The most distinctive residue of this site was an aspartate, a negative charge set between two leucines on a strand. It belonged to a leucine-rich repeat-containing N-terminal plant-type domain-containing protein from Selaginella moellendorffii, the target of a 63-residue minibinder.

Target sequence, possibly one domain of the protein: MSRIDGYSLKDAQALVAFRATVWYDPLNIFASWHVTGVVGEHACNFKGVECDRNLYRIKYVDISGCQLRGIVPAVLGNITLAWGFNLSNNEFMGPIPRGFGRMPNLKYLDLSNNLLTGKEHLQHADLTISWQEACLPMLVGCVT

Starting binder: VSRNDLIRQAKARYPDKDVTVIIYNTRDGDYAVLLRSLRRRDTWRVFIFDREGRLLSEREVPA

Modelled complex:
């Protein structure tokens, strides 16, 4: 049975928050990323967004190769039914955000070919604490 | 050099087929491909590939 409550709106609001952290969108892909905050609104007509047909919940976002400049925010982790994000081949900068590792359905996250800081720069962030870079848990294999 | 090829190589070395894949570039410009079982969620298997697609290292860290 499909849900008609506010979860589809919350998904859309997370994407609108993402749009707010992107300051250069030369292909105008975010033109469709709008909601007014009314319960029942969804993001399924947002460019690059694919939804579950029954729940109108976001499952996949592909905005790769769009020359975007901005930050990838942790709020994307609130899109709890998403199975994938392809954000590759842009000019996103800043840290790899926390929250993706706790998403229950996430199967694919592509952040390659951006200007993101490496995991080493964020070793003290929650992401580093959760799985630490490849070096630390195996004292023999990293900084020795 | 293809991201799909790197993911395929990593998955061939990982016993569970139902996984989360995270891929990003390290500070040195290499590719990091991280795999974690969707069921167990206990560890990340971390594969580092250079720009030519050669496997440089493979480690396992807590999730």

All structures and binding effects described here were inferred by computation, not observed.

In the starting complex, the aspartate, Asp110, formed a salt bridge with the binder's Arg3. The binder's first strand ran alongside it, pairing backbone to backbone with the target between Lys107 and Ser112. Each variant was made from, and compared with, the incumbent, the best design up to that point.

## Variant 1: V21T and R27P

The binder's Val21, in strand 1, made backbone hydrogen bonds with target Lys107 and Leu109, while its loop residue Arg27 grazed target Gly118. The pair brought a large predicted regression from the incumbent. No reliable pose emerged, and this variant alone could not separate the mutations.

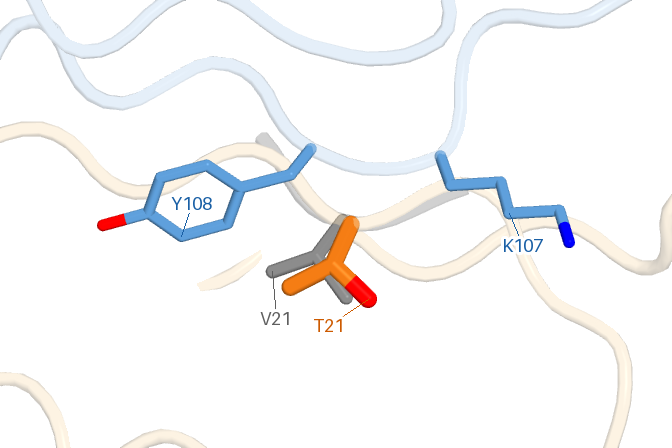
V21T overlaid on the earlier pose near Lys107 and Tyr108, with the old side chain gray, the new one orange and target residues blue. Here and below, any dashes link polar atoms that lie close in one sampled model; the description keeps to bonds found in a majority of the models.

## Variant 2: V21T

The same strand-pairing valine was now mutated alone. As a result, predicted affinity fell sharply, again without a dependable pose, so V21T sufficed to do the damage. Threonine resembles valine in shape but replaces a methyl with a hydroxyl, suggesting that the position needed a nonpolar side chain to support the paired strand.

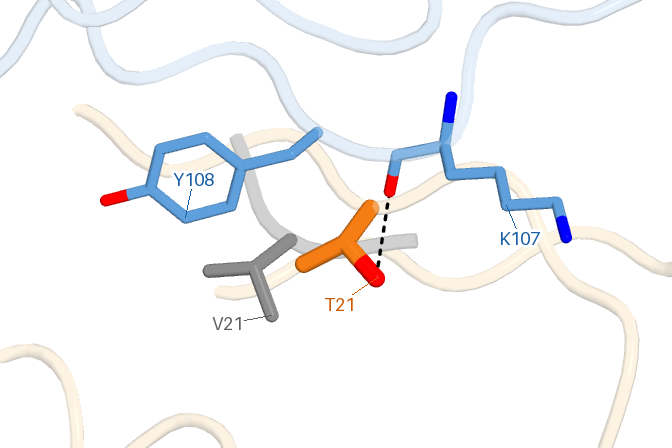
V21T near target Lys107 and Tyr108.

## Variant 3: R3Y and V61M

Arg3, in the binder's first helix, lay against target Asp110 in its salt bridge; Val61, in strand 4, had no lasting target contact. With both replaced, modelled binding dropped steeply and the pose became uncertain. A rigid aromatic ring may have fitted poorly beside the aspartate, although V61M could also have contributed.

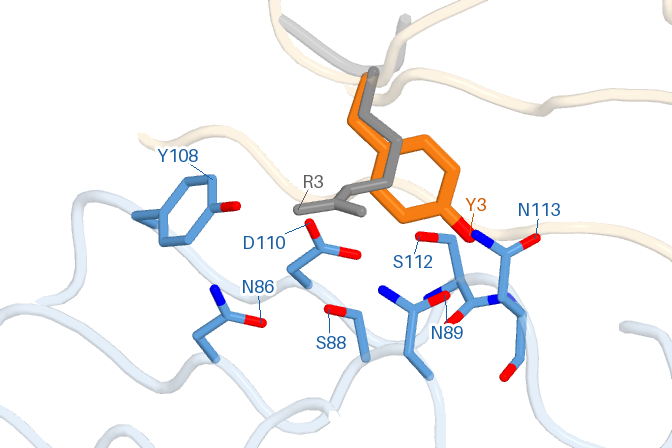
R3Y overlaid on the earlier pose near target Tyr108, Asp110 and Ser112.

## Variant 4: R59S

The binder's Arg59, in strand 4, only brushed target Ala134. The mutant looked like a step backward in the prediction. The binder shifted and the serine made no consistent contact, but losing so faint a touch hardly explained the decline.

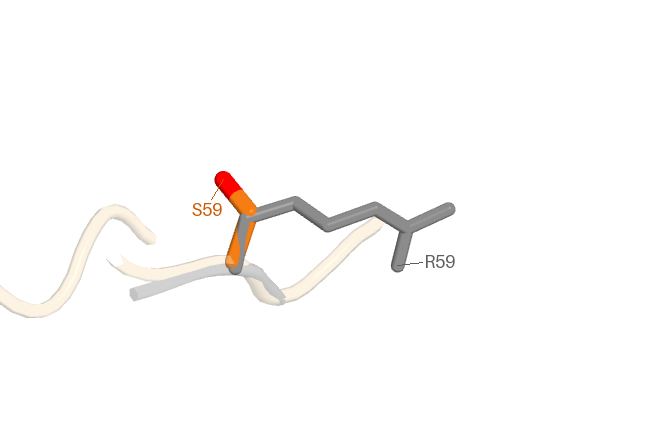
R59S, with the old binder overlaid on the new pose and no target residue close enough to draw.

## Variant 5: R41I and R59N

The binder's loop residue Arg41 skimmed target Gly101, Met103 and Pro104, and Arg59 skimmed Ala134. Against the incumbent, this was a severe computed regression, with no trustworthy pose. Both mutations removed a positive surface charge, and their effects could not be disentangled.

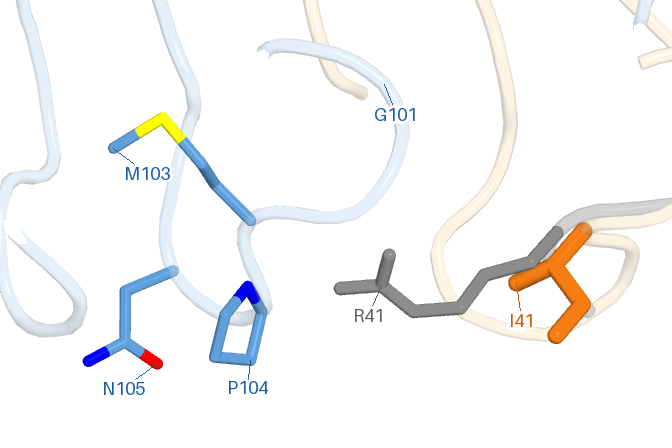
R41I overlaid on the earlier pose near target Gly101, Met103 and Pro104.

## Variant 6: L38H

Leu38, in a binder loop, rested on target Lys107. After the mutation, predicted affinity held about level, and the incumbent stayed. In a shifted pose, histidine touched target Asn105 and Lys107 and hydrogen-bonded to the Leu106 backbone. The binder's Asp18 gained a salt bridge with Lys107, and its Thr20 packed against that lysine. This edge apparently accepted polar and nonpolar partners alike.

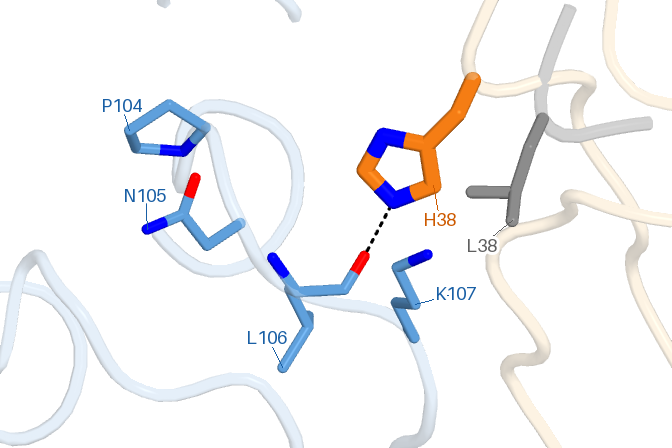
L38H near target Asn105, Leu106 and Lys107.

## Variant 7: I7N

Ile7, in the binder's first helix, lightly touched target Tyr108. With asparagine there, binding dropped heavily in the model, which found no convincing pose. A polar amide was probably a poor substitute for a hydrocarbon beside the aromatic ring, and may also have unsettled the helix.

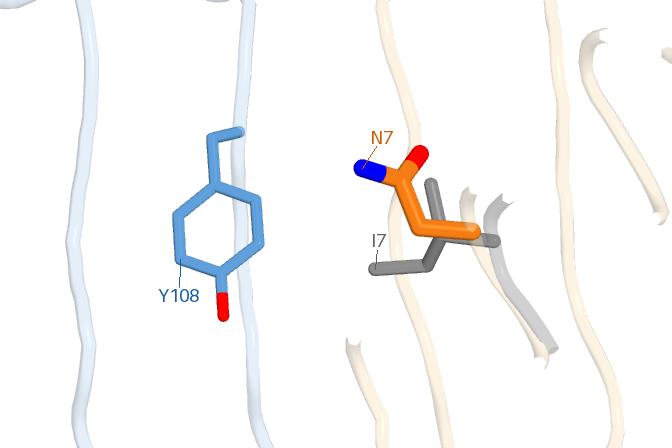
I7N overlaid on the earlier pose near target Tyr108.

## Variant 8: R3S

This mutation removed the binder arginine that leaned on target Asp110 and paired with its charge. The mutant looked like a large predicted improvement and became the incumbent. Ser3 hydrogen-bonded to target Asp110 and Ser112, and in the shifted pose the binder's Ile7 settled onto target Tyr108. A small polar side chain plausibly let the helix seat better than arginine or tyrosine allowed.

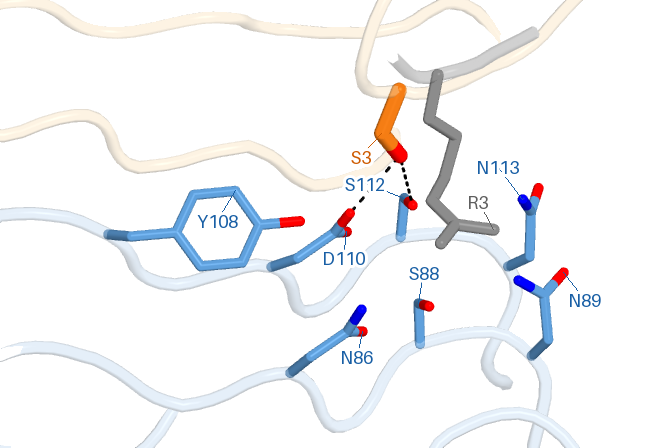
R3S near target Tyr108, Asp110, Ser112 and Asn113.

## Variant 9: R36L

The binder's Arg36, in strand 2, had initially hydrogen-bonded to the backbone of target Gly101 but now only grazed it. Leucine gave a predicted regression from the incumbent and made no stable contact. As the binder moved, its Thr20 exchanged packing on target Leu106 for Lys107, and its Ile23 lost the backbone bond to target Ser112. Weaker strand pairing may have been the cost.

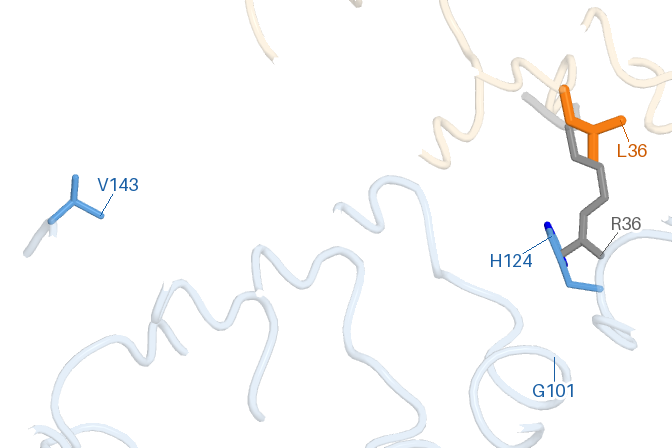
R36L near target Gly101, His124 and Val143.

## Variant 10: A63Y

The binder's last residue, Ala63, made glancing contact with target Ile129. As a result of the mutation, computed affinity decreased greatly. Tyrosine found no lasting partner, the pose changed, and the backbone bond from binder Ile23 to target Ser112 again disappeared. The contacts left the size of the loss unexplained.

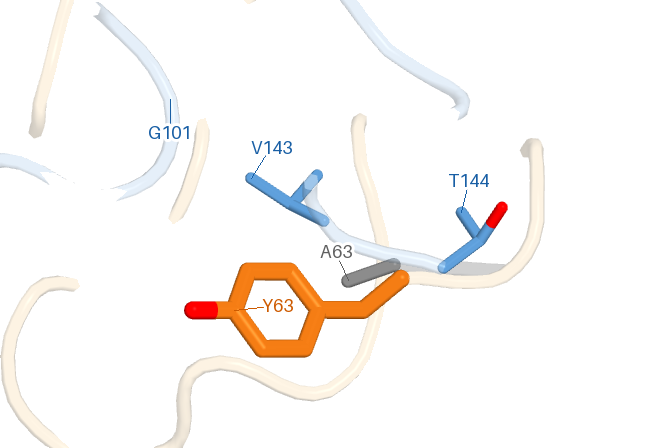
A63Y, with the old binder overlaid on the new pose, near target Gly101, Val143 and Thr144.

## Variant 11: V19G

Val19, in the binder's first strand, just reached target Lys107. When glycine was tried, modelled binding dropped. The faint contact survived, but the pose shifted and the binder's Leu38 no longer packed on the lysine. Glycine forms strands poorly and may have loosened this end of the interface.

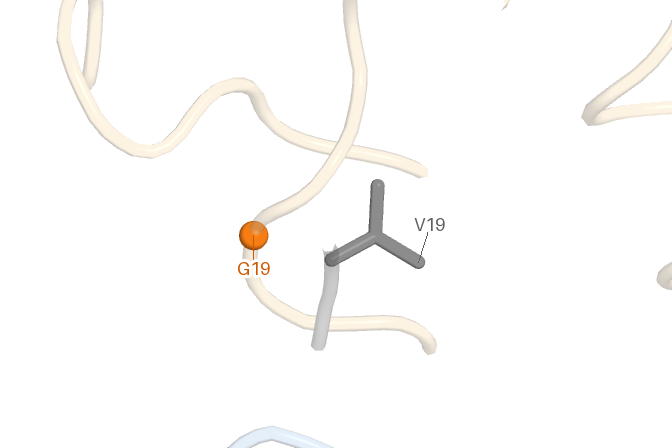
V19G, with no target residue close enough to draw.

## Variant 12: Y24A and R27P

The binder's Tyr24, in strand 1, lay against target Ile96 and Lys119, whereas Arg27 by now had no persistent contact. The double mutant looked like an improvement in the prediction and became the incumbent, retaining R3S. In the adjusted pose, Ala24 packed on target Leu139 and binder Thr20 on target Lys107, while Pro27 made no steady contact. Removing the ring may have relieved crowding, or proline may have stiffened the loop; neither mutation was tested alone.

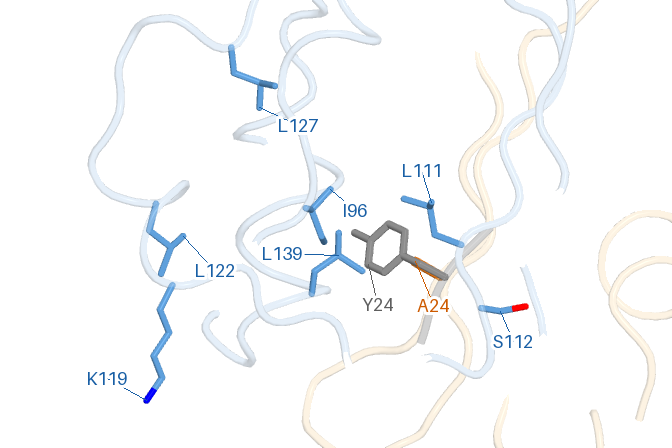
Y24A near target Ile96, Lys119 and Leu139.

## Variant 13: P27L

The binder's new loop proline had no regular partner on the target. Its replacement registered as a predicted regression. Leu27 packed on target Val140, and binder Asn25 formed a backbone bond with that valine, but the shift cost binder Arg41 its hydrogen bond to the backbone of target Pro104. Proline's rigidity may have been worth more than the added contacts.

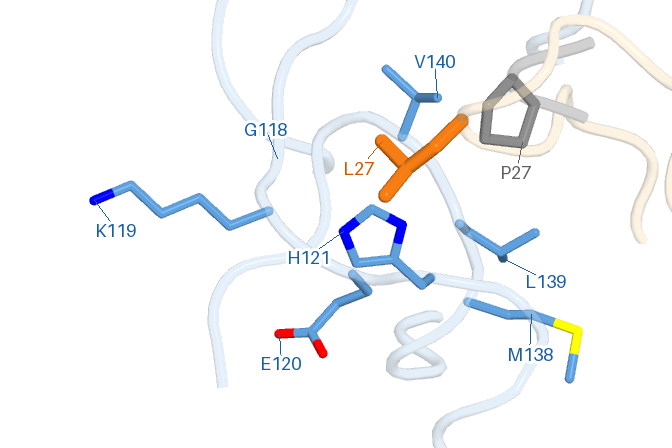
P27L near target Lys119, Leu139 and Val140.

## Variant 14: L34V

Leu34, in the binder's second strand, had no sustained target contact. With valine, predicted affinity decreased sharply. The binder shifted so that its Val34 met target Val140 and its Ile22 met target Leu139, while the Arg41 bond to target Pro104 was lost. Leucine perhaps supported the binder's own packing.

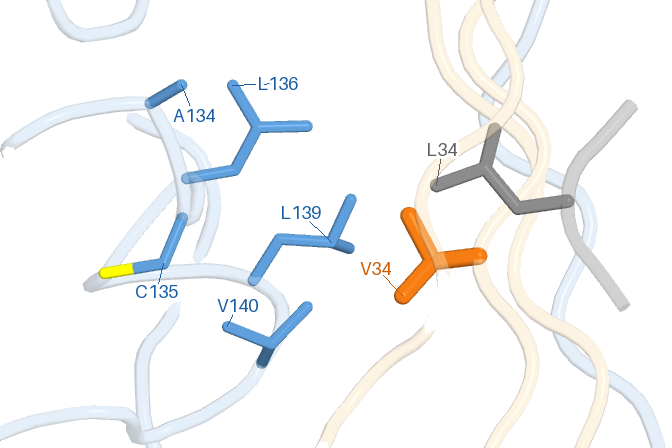
L34V near target Cys135, Leu139 and Val140.

## Variant 15: I23V and V61L

The binder's Ile23 packed on target Asp110 and made backbone bonds with Leu109, Leu111 and Ser112; Val61 had no steady contact. With both mutated, modelled binding held roughly steady, and the incumbent was kept. In a shifted pose, Val23 retained those contacts except the Ser112 bond, and Leu61 reached target Gln132 and Leu136. The changes may have offset each other, or both mattered little.

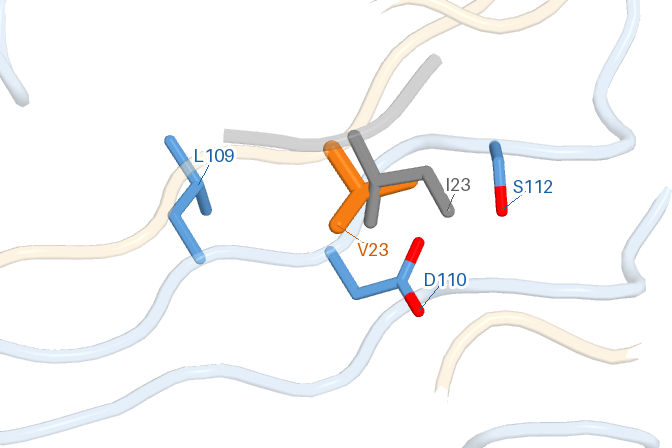
I23V near target Leu109, Asp110 and Ser112.

## Variant 16: I22L

Ile22, in the binder's pairing strand, packed against target Leu109. The mutant looked like a long step backward in the prediction. Leucine still touched Leu109, but the pose moved, and binder Asn25 gained a backbone bond to target Val140. Isoleucine branches next to the backbone, which favors strands, so shape probably mattered as well as hydrophobicity.

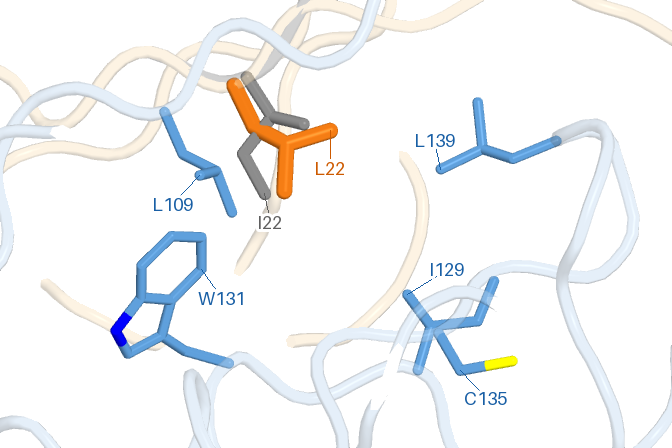
I22L near target Leu109, Trp131 and Leu139.

## Variant 17: N25S and S57H

The binder's Asn25 rested on target Ser112 and hydrogen-bonded to the Asn113 backbone; Ser57, in strand 4, had no consistent contact. The pair was a computed regression from the incumbent. Ser25 preserved both interactions and His57 added a hydrogen bond to target Gln132, so the contacts neither explained the loss nor singled out a mutation.

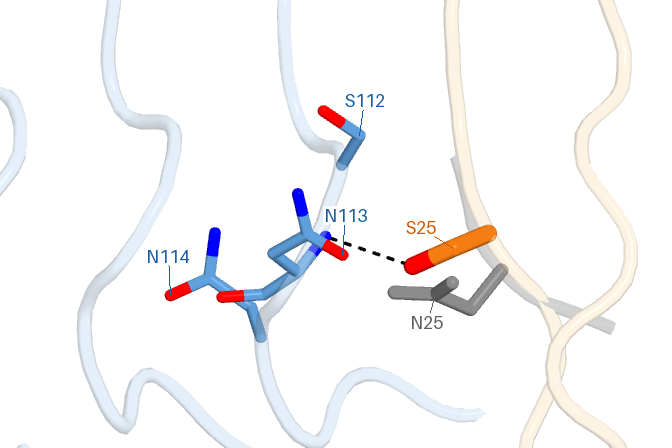
N25S near target Ser112, Asn113 and Asn114.

## Variant 18: S3R

This mutation restored arginine in place of the binder serine that hydrogen-bonded to target Asp110 and Ser112. As a result, predicted affinity decreased. In a shifted pose, Arg3 regained its packing and salt bridge with Asp110 and hydrogen-bonded to target Ser88 and Ser112. These contacts apparently did not repay the cost of accommodating a long, flexible side chain.

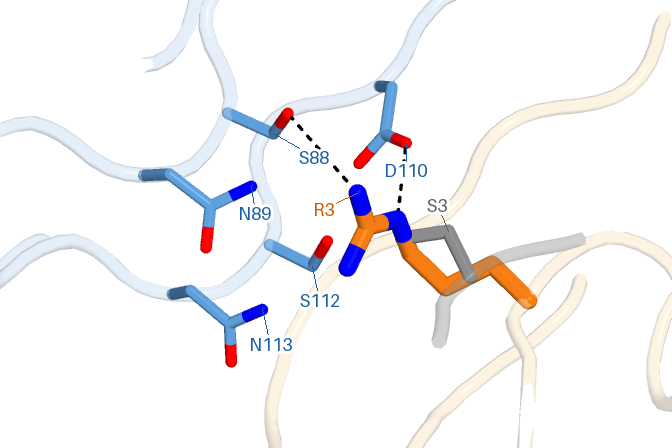
S3R near target Ser88, Asp110 and Ser112.

## What the predictions favored

The best design was variant 12, carrying R3S, Y24A and R27P. It was predicted to bind far better than the starting binder, with a confidently modelled interface.

Final binder: VSSNDLIRQAKARYPDKDVTVIIANTPDGDYAVLLRSLRRRDTWRVFIFDREGRLLSEREVPA

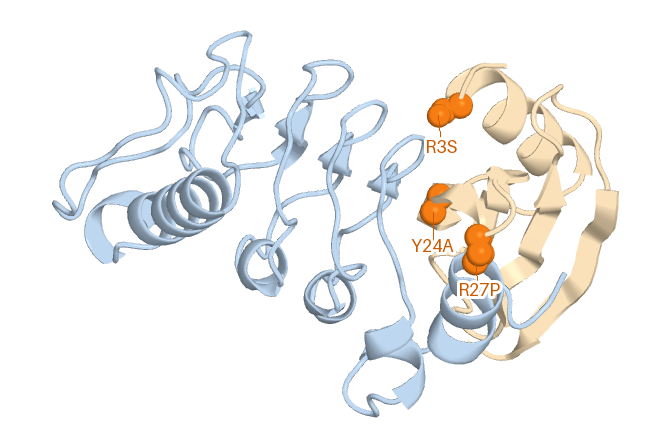
The final complex, with the target pale blue, the binder pale orange and side chains differing from the start as orange spheres.

The predictions favored a binder strand, residues 20 to 25, running along the target from Leu106 to Asn113. Within it, they preferred nonpolar, β-branched residues: valine at 21, isoleucine at 22 against target Leu109, and isoleucine, or possibly valine, at 23. On the binder's helix, they favored a small hydrogen-bonding serine at 3, facing target Asp110 and Ser112, and hydrophobic isoleucine at 7 against target Tyr108. Ala24, against target Leu139, and Pro27 were favored as a pair. The binder's Asn25 and Tyr31 supplied hydrogen bonds to target Asn113, and its Arg41 to the backbone of target Pro104, while position 38 accepted leucine or histidine beside target Lys107.

The predictions discouraged a large side chain at binder position 3, even one offering a salt bridge, along with the polar replacements tried at 7 and 21, glycine at 19 and leucine at 22. They also favored keeping binder Leu34, Arg36, Arg59 and Ala63, although these touched the target little or not at all.